# Reshaping a minibinder against PduH

Our target is the PduH protein from Rubrobacteraceae, possibly a single domain of it.

Target sequence: MPAAGRRNVTPDEPERPAIHVALGNEADERLYGRVAVGAEEEGIPCRLVPEEGSDAVALAFSAAGSSRLGVGVGVASGRVAVHERHMPAGRPVVATEAGDRAEDACRQAGSNAARLVIGVPLWLLQER

Starting minibinder, 64 residues: MKTAEEKIEEVLEKVRTAPSSELRQTVRKASISMAYLLEELPPKKQIEYFEKYVKVYEKKKKEQ

Predicted complex (target, then binder):
């Protein structure tokens, strides 16, 4: 049998463990950036992962399952959710109906996702 | 039947008594529980118990 083709033309680097972020309906890279800022302020990197859908909780769950850190953030349809791989799929750690405050909610979600990774208390007090 | 406040005190006690080697995971679980339990309380009580939780964590961290 002839040899199989090559998988990559460049050497693979080990991926840094990161919080995974999935964007769905009504979410874009600007909102990913807000999540990443929140997490980076706590010292934890994020990675945008390819997903689709309108359910932020489901997106967060899938993102958590693919993360080596076991934590994921999902953003869709004006909602932001933080999930952890050991939670039941329908029970996120936190979820916020952000509406027009999506940028602030995403930053807080990034911070809380990072705090889950570190093992320190989350920001649980709401302005409202 | 336990109240939200009684459940919160149980969560705090788990943090207080956690071995150092388990503190990271204990706090991770405690934060999840607190996220749900605090929402059952009026806003002033949410602040009170959240601040208590942070103080319990900080005291435990210093003991390491």
């Amino acid at each position: 049998m002839p040899a199989a083709g090559r998988r990559n033309v460049t050497p693979d680097e080990p991926e840094r463990p990161a919080i995974h972020v999935a964007l769905g309906n009504e979410a874009d890279e600007r909102l990913y950036g807000r999540v990443a800022v929140g997490a980076e302020e706590e010292g934890i990197p994020c990675r945008l992962v390819p997903e689709e859908g309108s359910d932020a909780v489901a997106l967060a769950f899938s993102a958590a399952g693919s993360s080596r850190l076991g934590v994921g953030v999902g953003v869709a349809s004006g909602r932001v959710a933080v999930h952890e791989r050991h939670m039941p799929a329908g029970r996120p750690v936190v979820a916020t109906e952000a509406g027009d405050r999506a940028e602030d909610a995403c930053r807080q979600a990034g911070s809380n996702a990072a705090r889950l990774v570190i093992g320190v208390p989350l920001w649980l007090l709401q302005e409202r | 039947m336990k109240t939200a406040e009684e459940k919160i005190e149980e969560v705090l006690e788990k943090v207080r008594t956690a071995p150092s080697s388990e503190l990271r995971q204990t706090v991770r679980k405690a934060s999840i529980s607190m996220a749900y339990l605090l929402e059952e309380l009026p806003p002033k009580k949410q602040i009170e118990y959240f601040e208590k939780y942070v103080k319990v964590y900080e005291k435990k961290k210093k003991e390491q």

Every structure and binding outcome we discuss comes from computation, not from measurement.

## 1. R24P

We begin on the binder's second helix, where R24 hydrogen-bonds to the backbone of target V117, and substitute proline.

This candidate is predicted to bind better and becomes the parent sequence, the one we build on and compare against. P24 only grazes target I118 and G119, but binder V27 gains contact with target P121. Perhaps proline's rigidity settles this part of the helix in a way that outweighs the lost hydrogen bond.

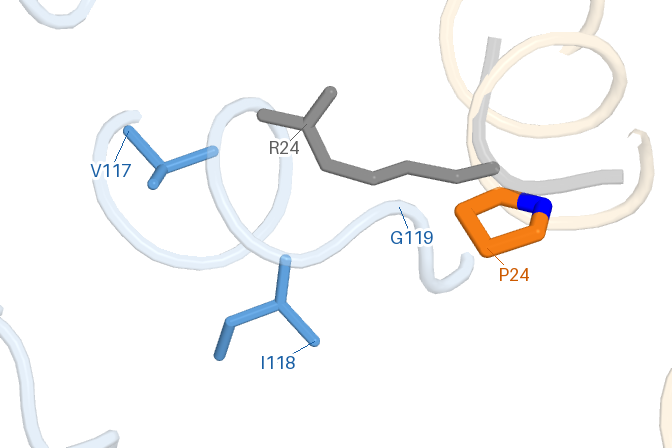
R24P beside target V117, I118 and G119, with the old side chain gray, the new one orange and target residues blue. These views use one predicted model apiece and draw its polar contacts as dashes; some don't hold up in repeat predictions, and the text doesn't count them.

## 2. V27F

One turn along, binder V27 rests against target G119, V120 and P121. What happens with phenylalanine?

Computed binding goes down sharply. F27 keeps only G119, and binder F50 loses target L122. The ring is probably too bulky for such a close approach.

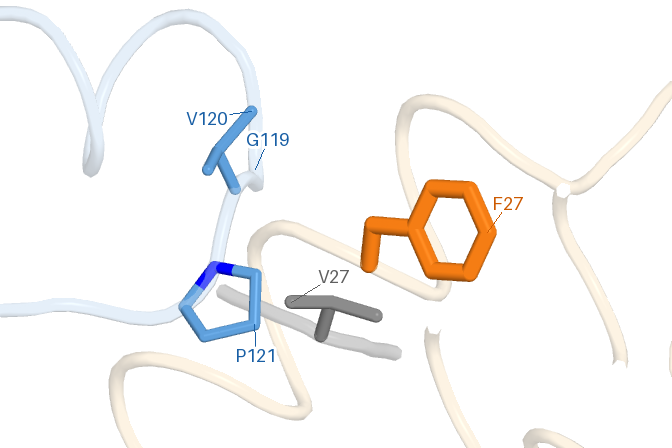
V27F with target G119, V120 and P121.

## 3. L38Q

Farther along helix 2, L38 lies against target L124. Here it becomes glutamine, which is polar.

Predicted binding is about unchanged, and we keep leucine. Q38 only brushes L124, and binder F50 loses target L122. Meanwhile, binder A35 gains target V93, and binder Y36 gains target M87 while moving its backbone hydrogen bond from target P92 to R91. These gains and losses may cancel.

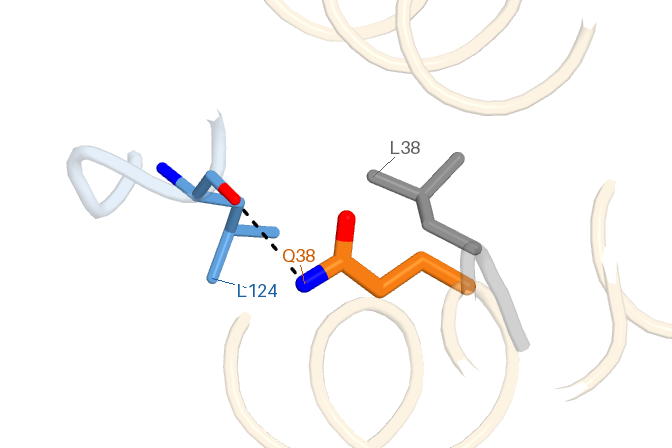
L38Q next to target L124.

## 4. P24Q

Back at binder P24, which lightly touches target I118 and G119, we try glutamine.

The candidate scores below the parent sequence. Q24 makes the same faint contacts, so they don't explain the difference. With both arginine and glutamine trailing proline, backbone shape seems the likelier cause.

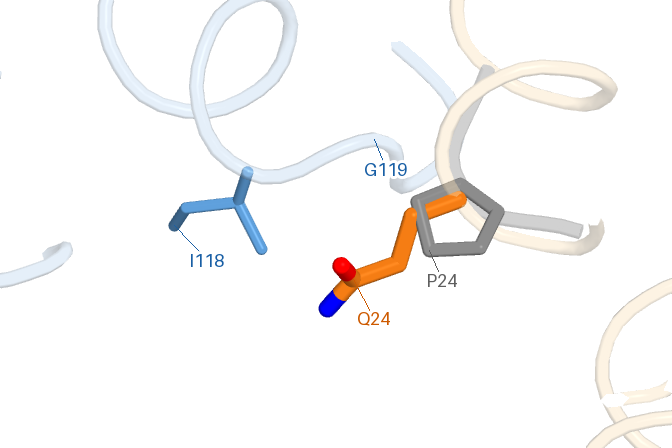
P24Q near target I118 and G119.

## 5. F50L

On helix 3, binder F50 meets the target leucines L122, L124 and L125. We make it a leucine too.

The result is expected to be a much weaker binder. L50 still touches L124 and L125, but no longer L122. Being hydrophobic is apparently not enough: this patch may need the breadth of an aromatic ring.

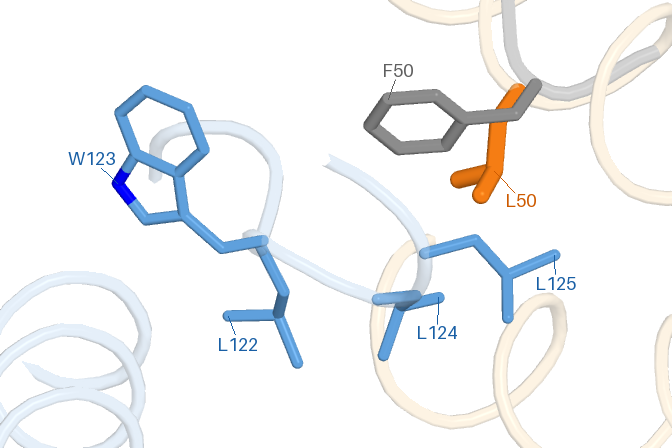
F50L with target L122, W123, L124 and L125.

## 6. A35I

Binder A35, on helix 2, is just within reach of target V93, V94 and L124. Isoleucine puts a larger hydrophobic group there.

This substitution is predicted to diminish binding greatly. I35 does make fuller contact with V93 and L124, and binder Y36 gains target M87, but binder L38 loses L124. The branched side chain may wedge the surfaces apart.

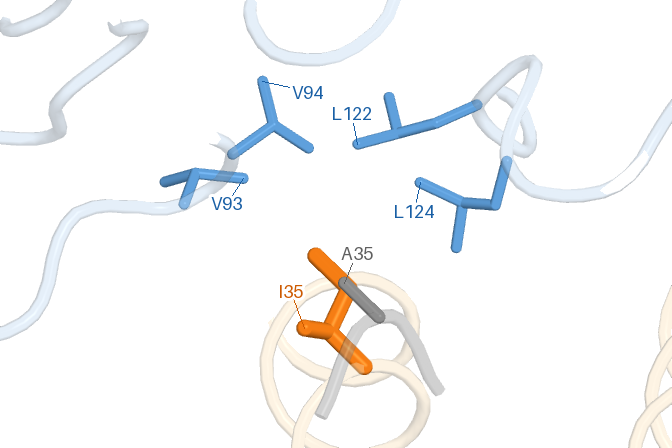
A35I among target V93, V94, L122 and L124.

## 7. R28E

R28, on helix 2, forms a salt bridge with target E84, leans on target L116 and hydrogen-bonds to the backbone of target L69. Glutamate reverses its charge.

This candidate is predicted to bind far worse. It cannot be placed reliably on the target, so we have no new contacts to read. Repulsion between binder E28 and target E84 is the natural suspect.

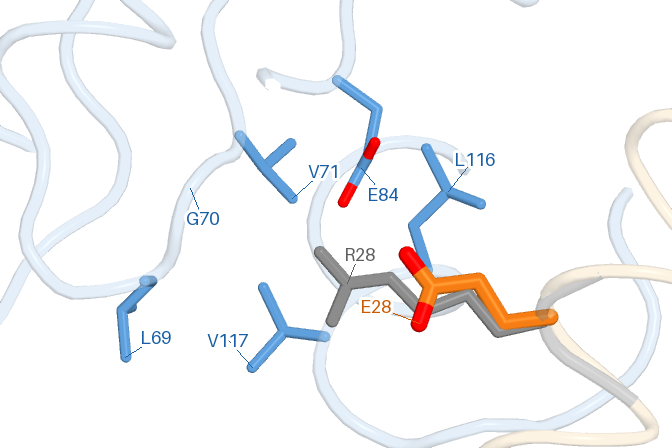
R28E laid onto the parent sequence's pose, near target L69, E84 and L116.

## 8. Y53M

Next, methionine replaces Y53, which sits on helix 3 against target P121.

Computed binding goes down. M53 still reaches P121, and there are gains elsewhere: binder A35 meets target V93, and binder E39 forms a salt bridge with target R91. But binder I32 loses target V93 and L116, and binder Y36 loses its hydrogen bond to target P92. Aromatic rings stack well on proline, so tyrosine may help seat the whole binder.

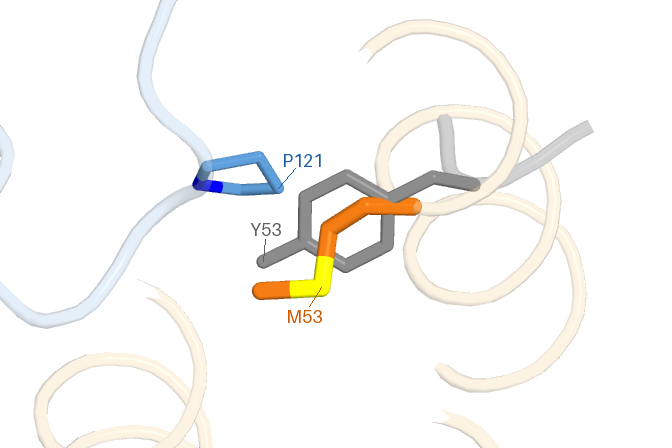
Y53M against target P121.

## 9. R28K and Y36R

Now we make two substitutions on helix 2. R28, which engages target E84, L116 and the L69 backbone, becomes lysine. Y36, which touches target P92 and hydrogen-bonds to its backbone, becomes arginine.

Together they are predicted to boost binding, and both join P24 in the parent sequence. K28 keeps the E84 salt bridge but drops the other partners, while R36 lies against target R91, one positive charge beside another. These contacts don't explain the gain, and we cannot credit either substitution alone.

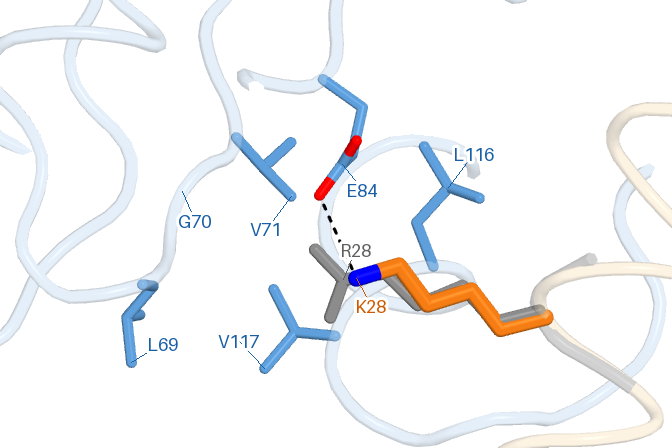
R28K with target L69, E84 and L116.

## 10. K28R and S31N

Binder K28, paired with target E84, returns to arginine. A turn away, S31, which touches target L122 and hydrogen-bonds to its backbone, becomes asparagine.

The pair scores far below the parent sequence. Yet R28 recovers target L69 and L116, and N31 hydrogen-bonds to the target backbone at V120 and L122 while touching P121 and L122. Asparagine may be crowded here, or costly to bury, though we can't separate its effect from arginine's.

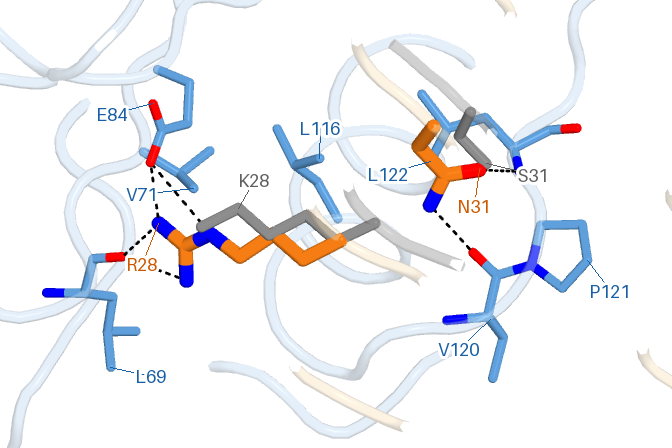
S31N and K28R with target L69, E84, L116, V120, P121 and L122.

## 11. P24G and I47L

Glycine takes the place of binder P24, at the fringe of target I118 and G119. On helix 3, I47, which contacts target L125, becomes leucine.

Computed binding goes down steeply. Both new residues keep the same partners, so the contacts offer no explanation. Glycine's flexibility could loosen helix 2, consistent with proline's earlier advantage, but the change of shape at 47 may also matter.

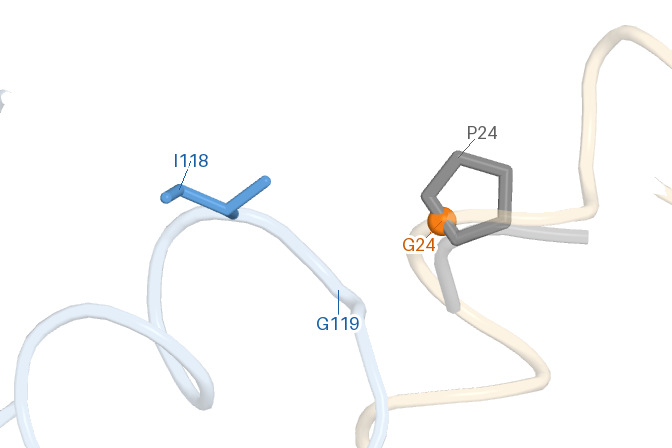
P24G beside target I118 and G119.

## 12. L38Q

We revisit glutamine at binder L38, which still rests on target L124. The parent sequence now carries K28 and R36.

This time the candidate is predicted to bind much worse. Q38 stays against L124 and even hydrogen-bonds to its backbone, which perhaps fails to repay the cost of burying an amide. Notice that a substitution tolerated in one background can be expensive in another.

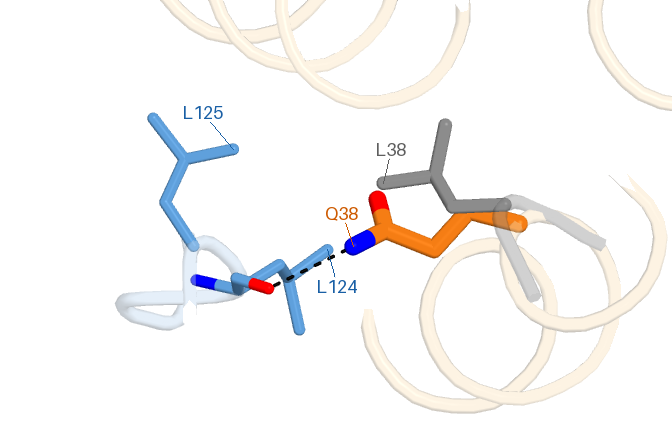
L38Q with target L124 and L125.

## 13. V27A and K28L

Take two neighbors on helix 2. V27, lying over target G119, V120 and P121, becomes alanine, and K28, the partner of target E84, becomes leucine.

We get what is expected to be a far weaker binder, with no dependable placement on the target. Alanine offers less surface and leucine cannot form a salt bridge, so either could be responsible.

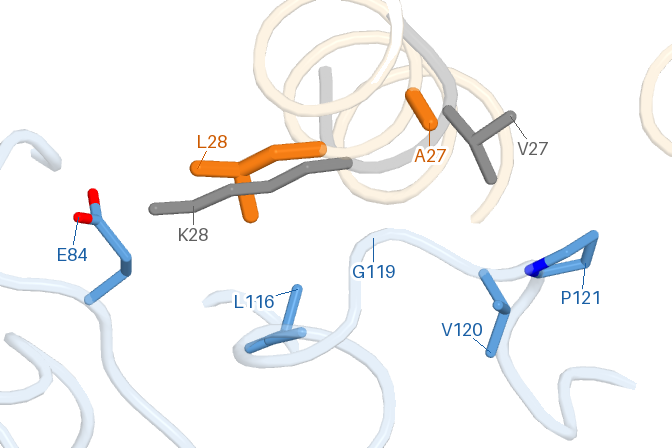
V27A and K28L with target E84, L116, G119, V120 and P121.

## 14. R36Y and F50Y

Binder R36, beside target R91, reverts to tyrosine. Binder F50, currently touching target L124 and L125, also becomes tyrosine.

Computed binding goes up, and we carry both forward along with P24 and K28. Y36 spreads across target R91, P92 and V93 and restores the hydrogen bond to the P92 backbone. Y50 keeps both leucines and adds a hydrogen bond to the backbone of target L122. Relief of charge repulsion and a well-placed hydroxyl are both plausible contributors, in unknown shares.

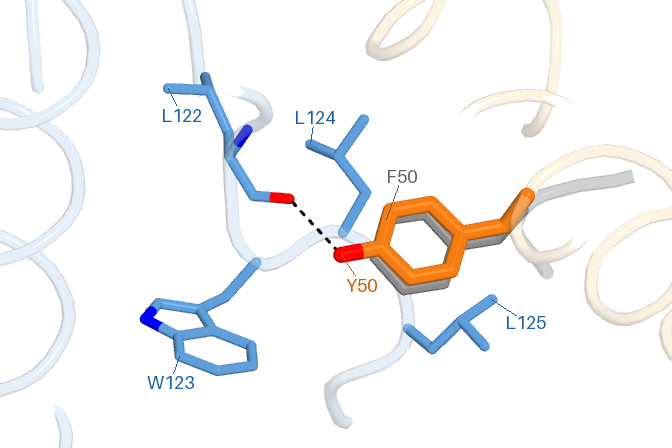
F50Y alongside target L122, W123, L124 and L125.

## 15. K28E and Y36R

Binder K28, now touching target L116 as well as pairing with E84, becomes glutamate. Binder Y36, lying across target R91, P92 and V93, becomes arginine again.

This candidate scores far below the parent sequence, and its position on the target is uncertain. R36 has already appeared in an improved candidate, whereas E28 alone caused a large predicted loss, so suspicion falls mainly on placing an acid opposite target E84.

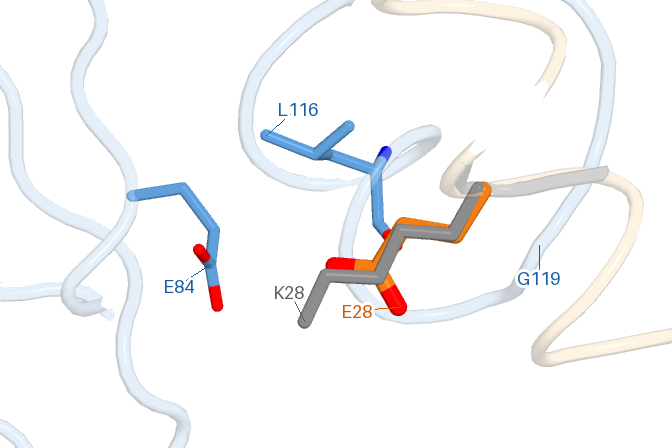
K28E laid onto the parent sequence's pose, near target E84, L116 and G119.

## 16. P42N and Y57F

P42, in a binder loop with no lasting target contact, becomes asparagine. Y57, on helix 3 against target V120 and P121, becomes phenylalanine.

Computed binding holds about level, and the parent sequence stays as it is. N42 finds no steady partner, and F57 keeps the same ones as tyrosine. Unless the two effects offset each other, the ring at 57 seems to matter more than its hydroxyl.

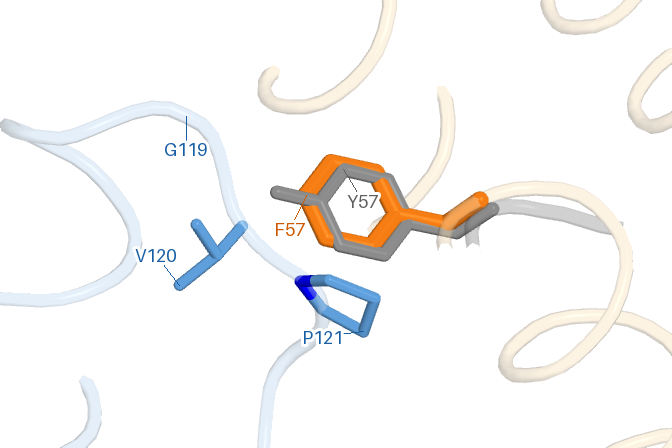
Y57F by target G119, V120 and P121.

## 17. S31L and E39K

On helix 2, S31, which sits against target L122, becomes leucine. E39, with no consistent target contact, becomes lysine.

These substitutions are predicted to diminish binding severely, and no trustworthy bound arrangement emerges. Leucine may not fit where serine does, echoing the asparagine candidate. K39 might also repel target R91, which binder E39 reached in an earlier candidate.

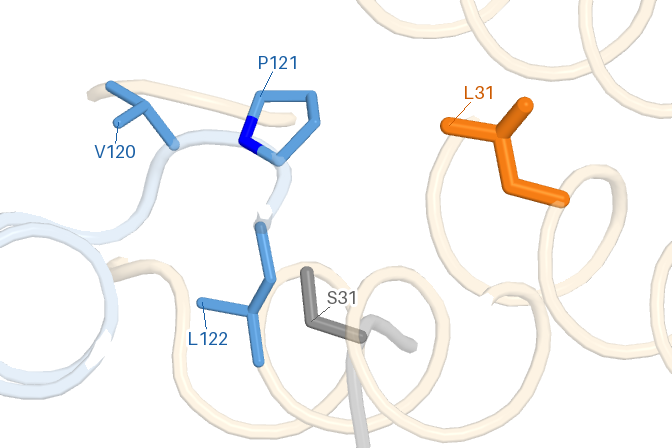
S31L laid onto the parent sequence's pose, beside target V120, P121 and L122.

## 18. K28M and I32L

Methionine replaces binder K28, which contacts target E84 and L116. Leucine replaces I32, which extends from helix 2 to target M87, V93 and L116.

The candidate is expected to be a much weaker binder. M28 touches the same residues but has no charge for the salt bridge. L32 loses L116, and binder Y36 no longer lies snugly on target P92. The missing charge fits our other results at 28, although leucine's different branching may share the blame.

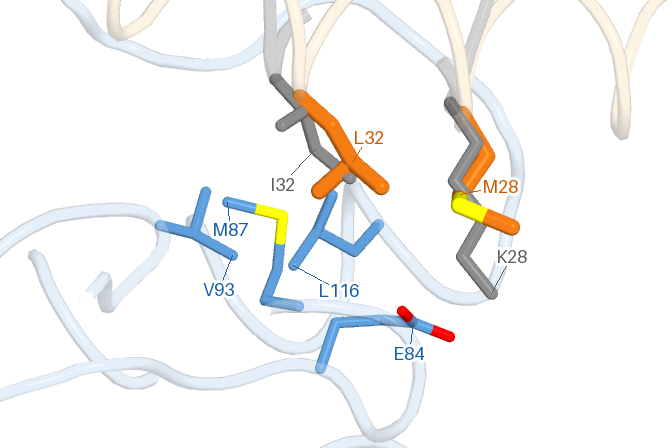
I32L and K28M among target E84, M87, V93 and L116.

## 19. M34V and Y50S

M34, on helix 2, skims target L124 and becomes valine. Binder Y50, which covers target L124 and L125 and hydrogen-bonds to the L122 backbone, becomes serine.

Computed binding goes down a long way. V34 closes in on L124, but S50 retains only L125. Binder Y36 shifts from target P92 toward M87 and the R91 backbone, and binder E39 forms a salt bridge with R91. As with F50L, losing the ring is a likely cause, though valine's part is not isolated.

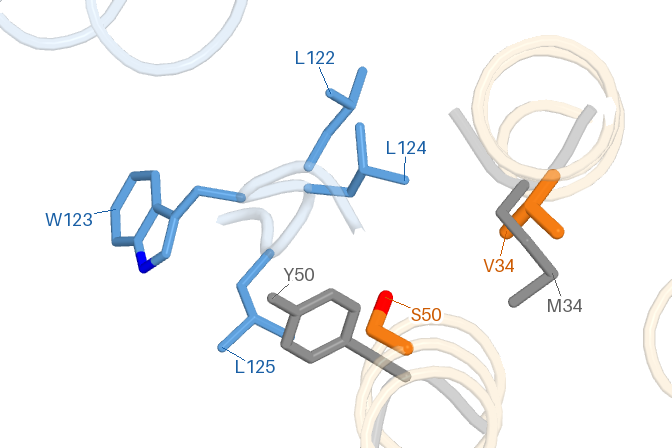
Y50S and M34V with target L122, W123, L124 and L125.

## What this target wants

Our best design is candidate 14: MKTAEEKIEEVLEKVRTAPSSELPQTVKKASISMAYLLEELPPKKQIEYYEKYVKVYEKKKKEQ

It differs from the start by R24P, R28K and F50Y. It is predicted to bind far better than the starting design, and its interface is modelled with confidence.

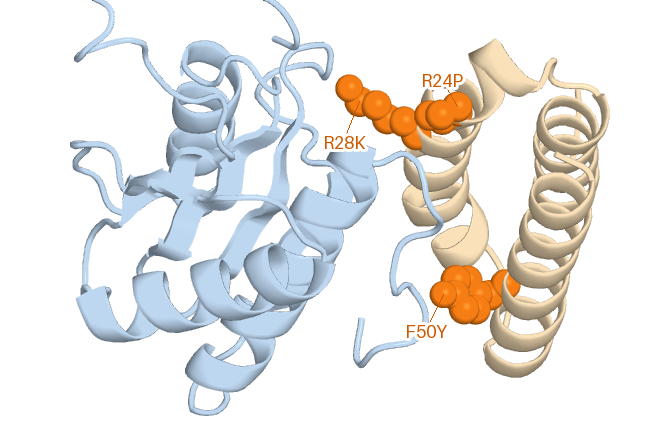
The final complex, with the target pale blue, the binder pale orange and side chains that differ from the start as orange spheres.

On binder helix 2, the predictions favor a positive charge at 28, here lysine, facing target E84. Around it they favor proline at 24, a compact valine at 27 against target G119 to P121, and small residues at 31 and 35. Binder I32 and L38 supply hydrophobic contact, the first with target M87, V93 and L116, the second with target L124. Binder Y36 bonds to the target's P92 backbone, though arginine there also appears in an improved candidate.

On helix 3, they favor aromatic rings along the target's hydrophobic loop from V120 to L125: tyrosine at 50, covering leucines while bonding to the backbone, tyrosine at 53, and either tyrosine or phenylalanine at 57. Binder I47 adds contact with target L125.

The predictions argue against an acid at binder position 28, extra bulk at 27 or 35, and removal of the ring at 50 or 53. Glutamine at 38 is a risk that depends on the background. Paired substitutions also warn, less decisively, against a neutral residue at 28, glycine at 24 and larger side chains at 31.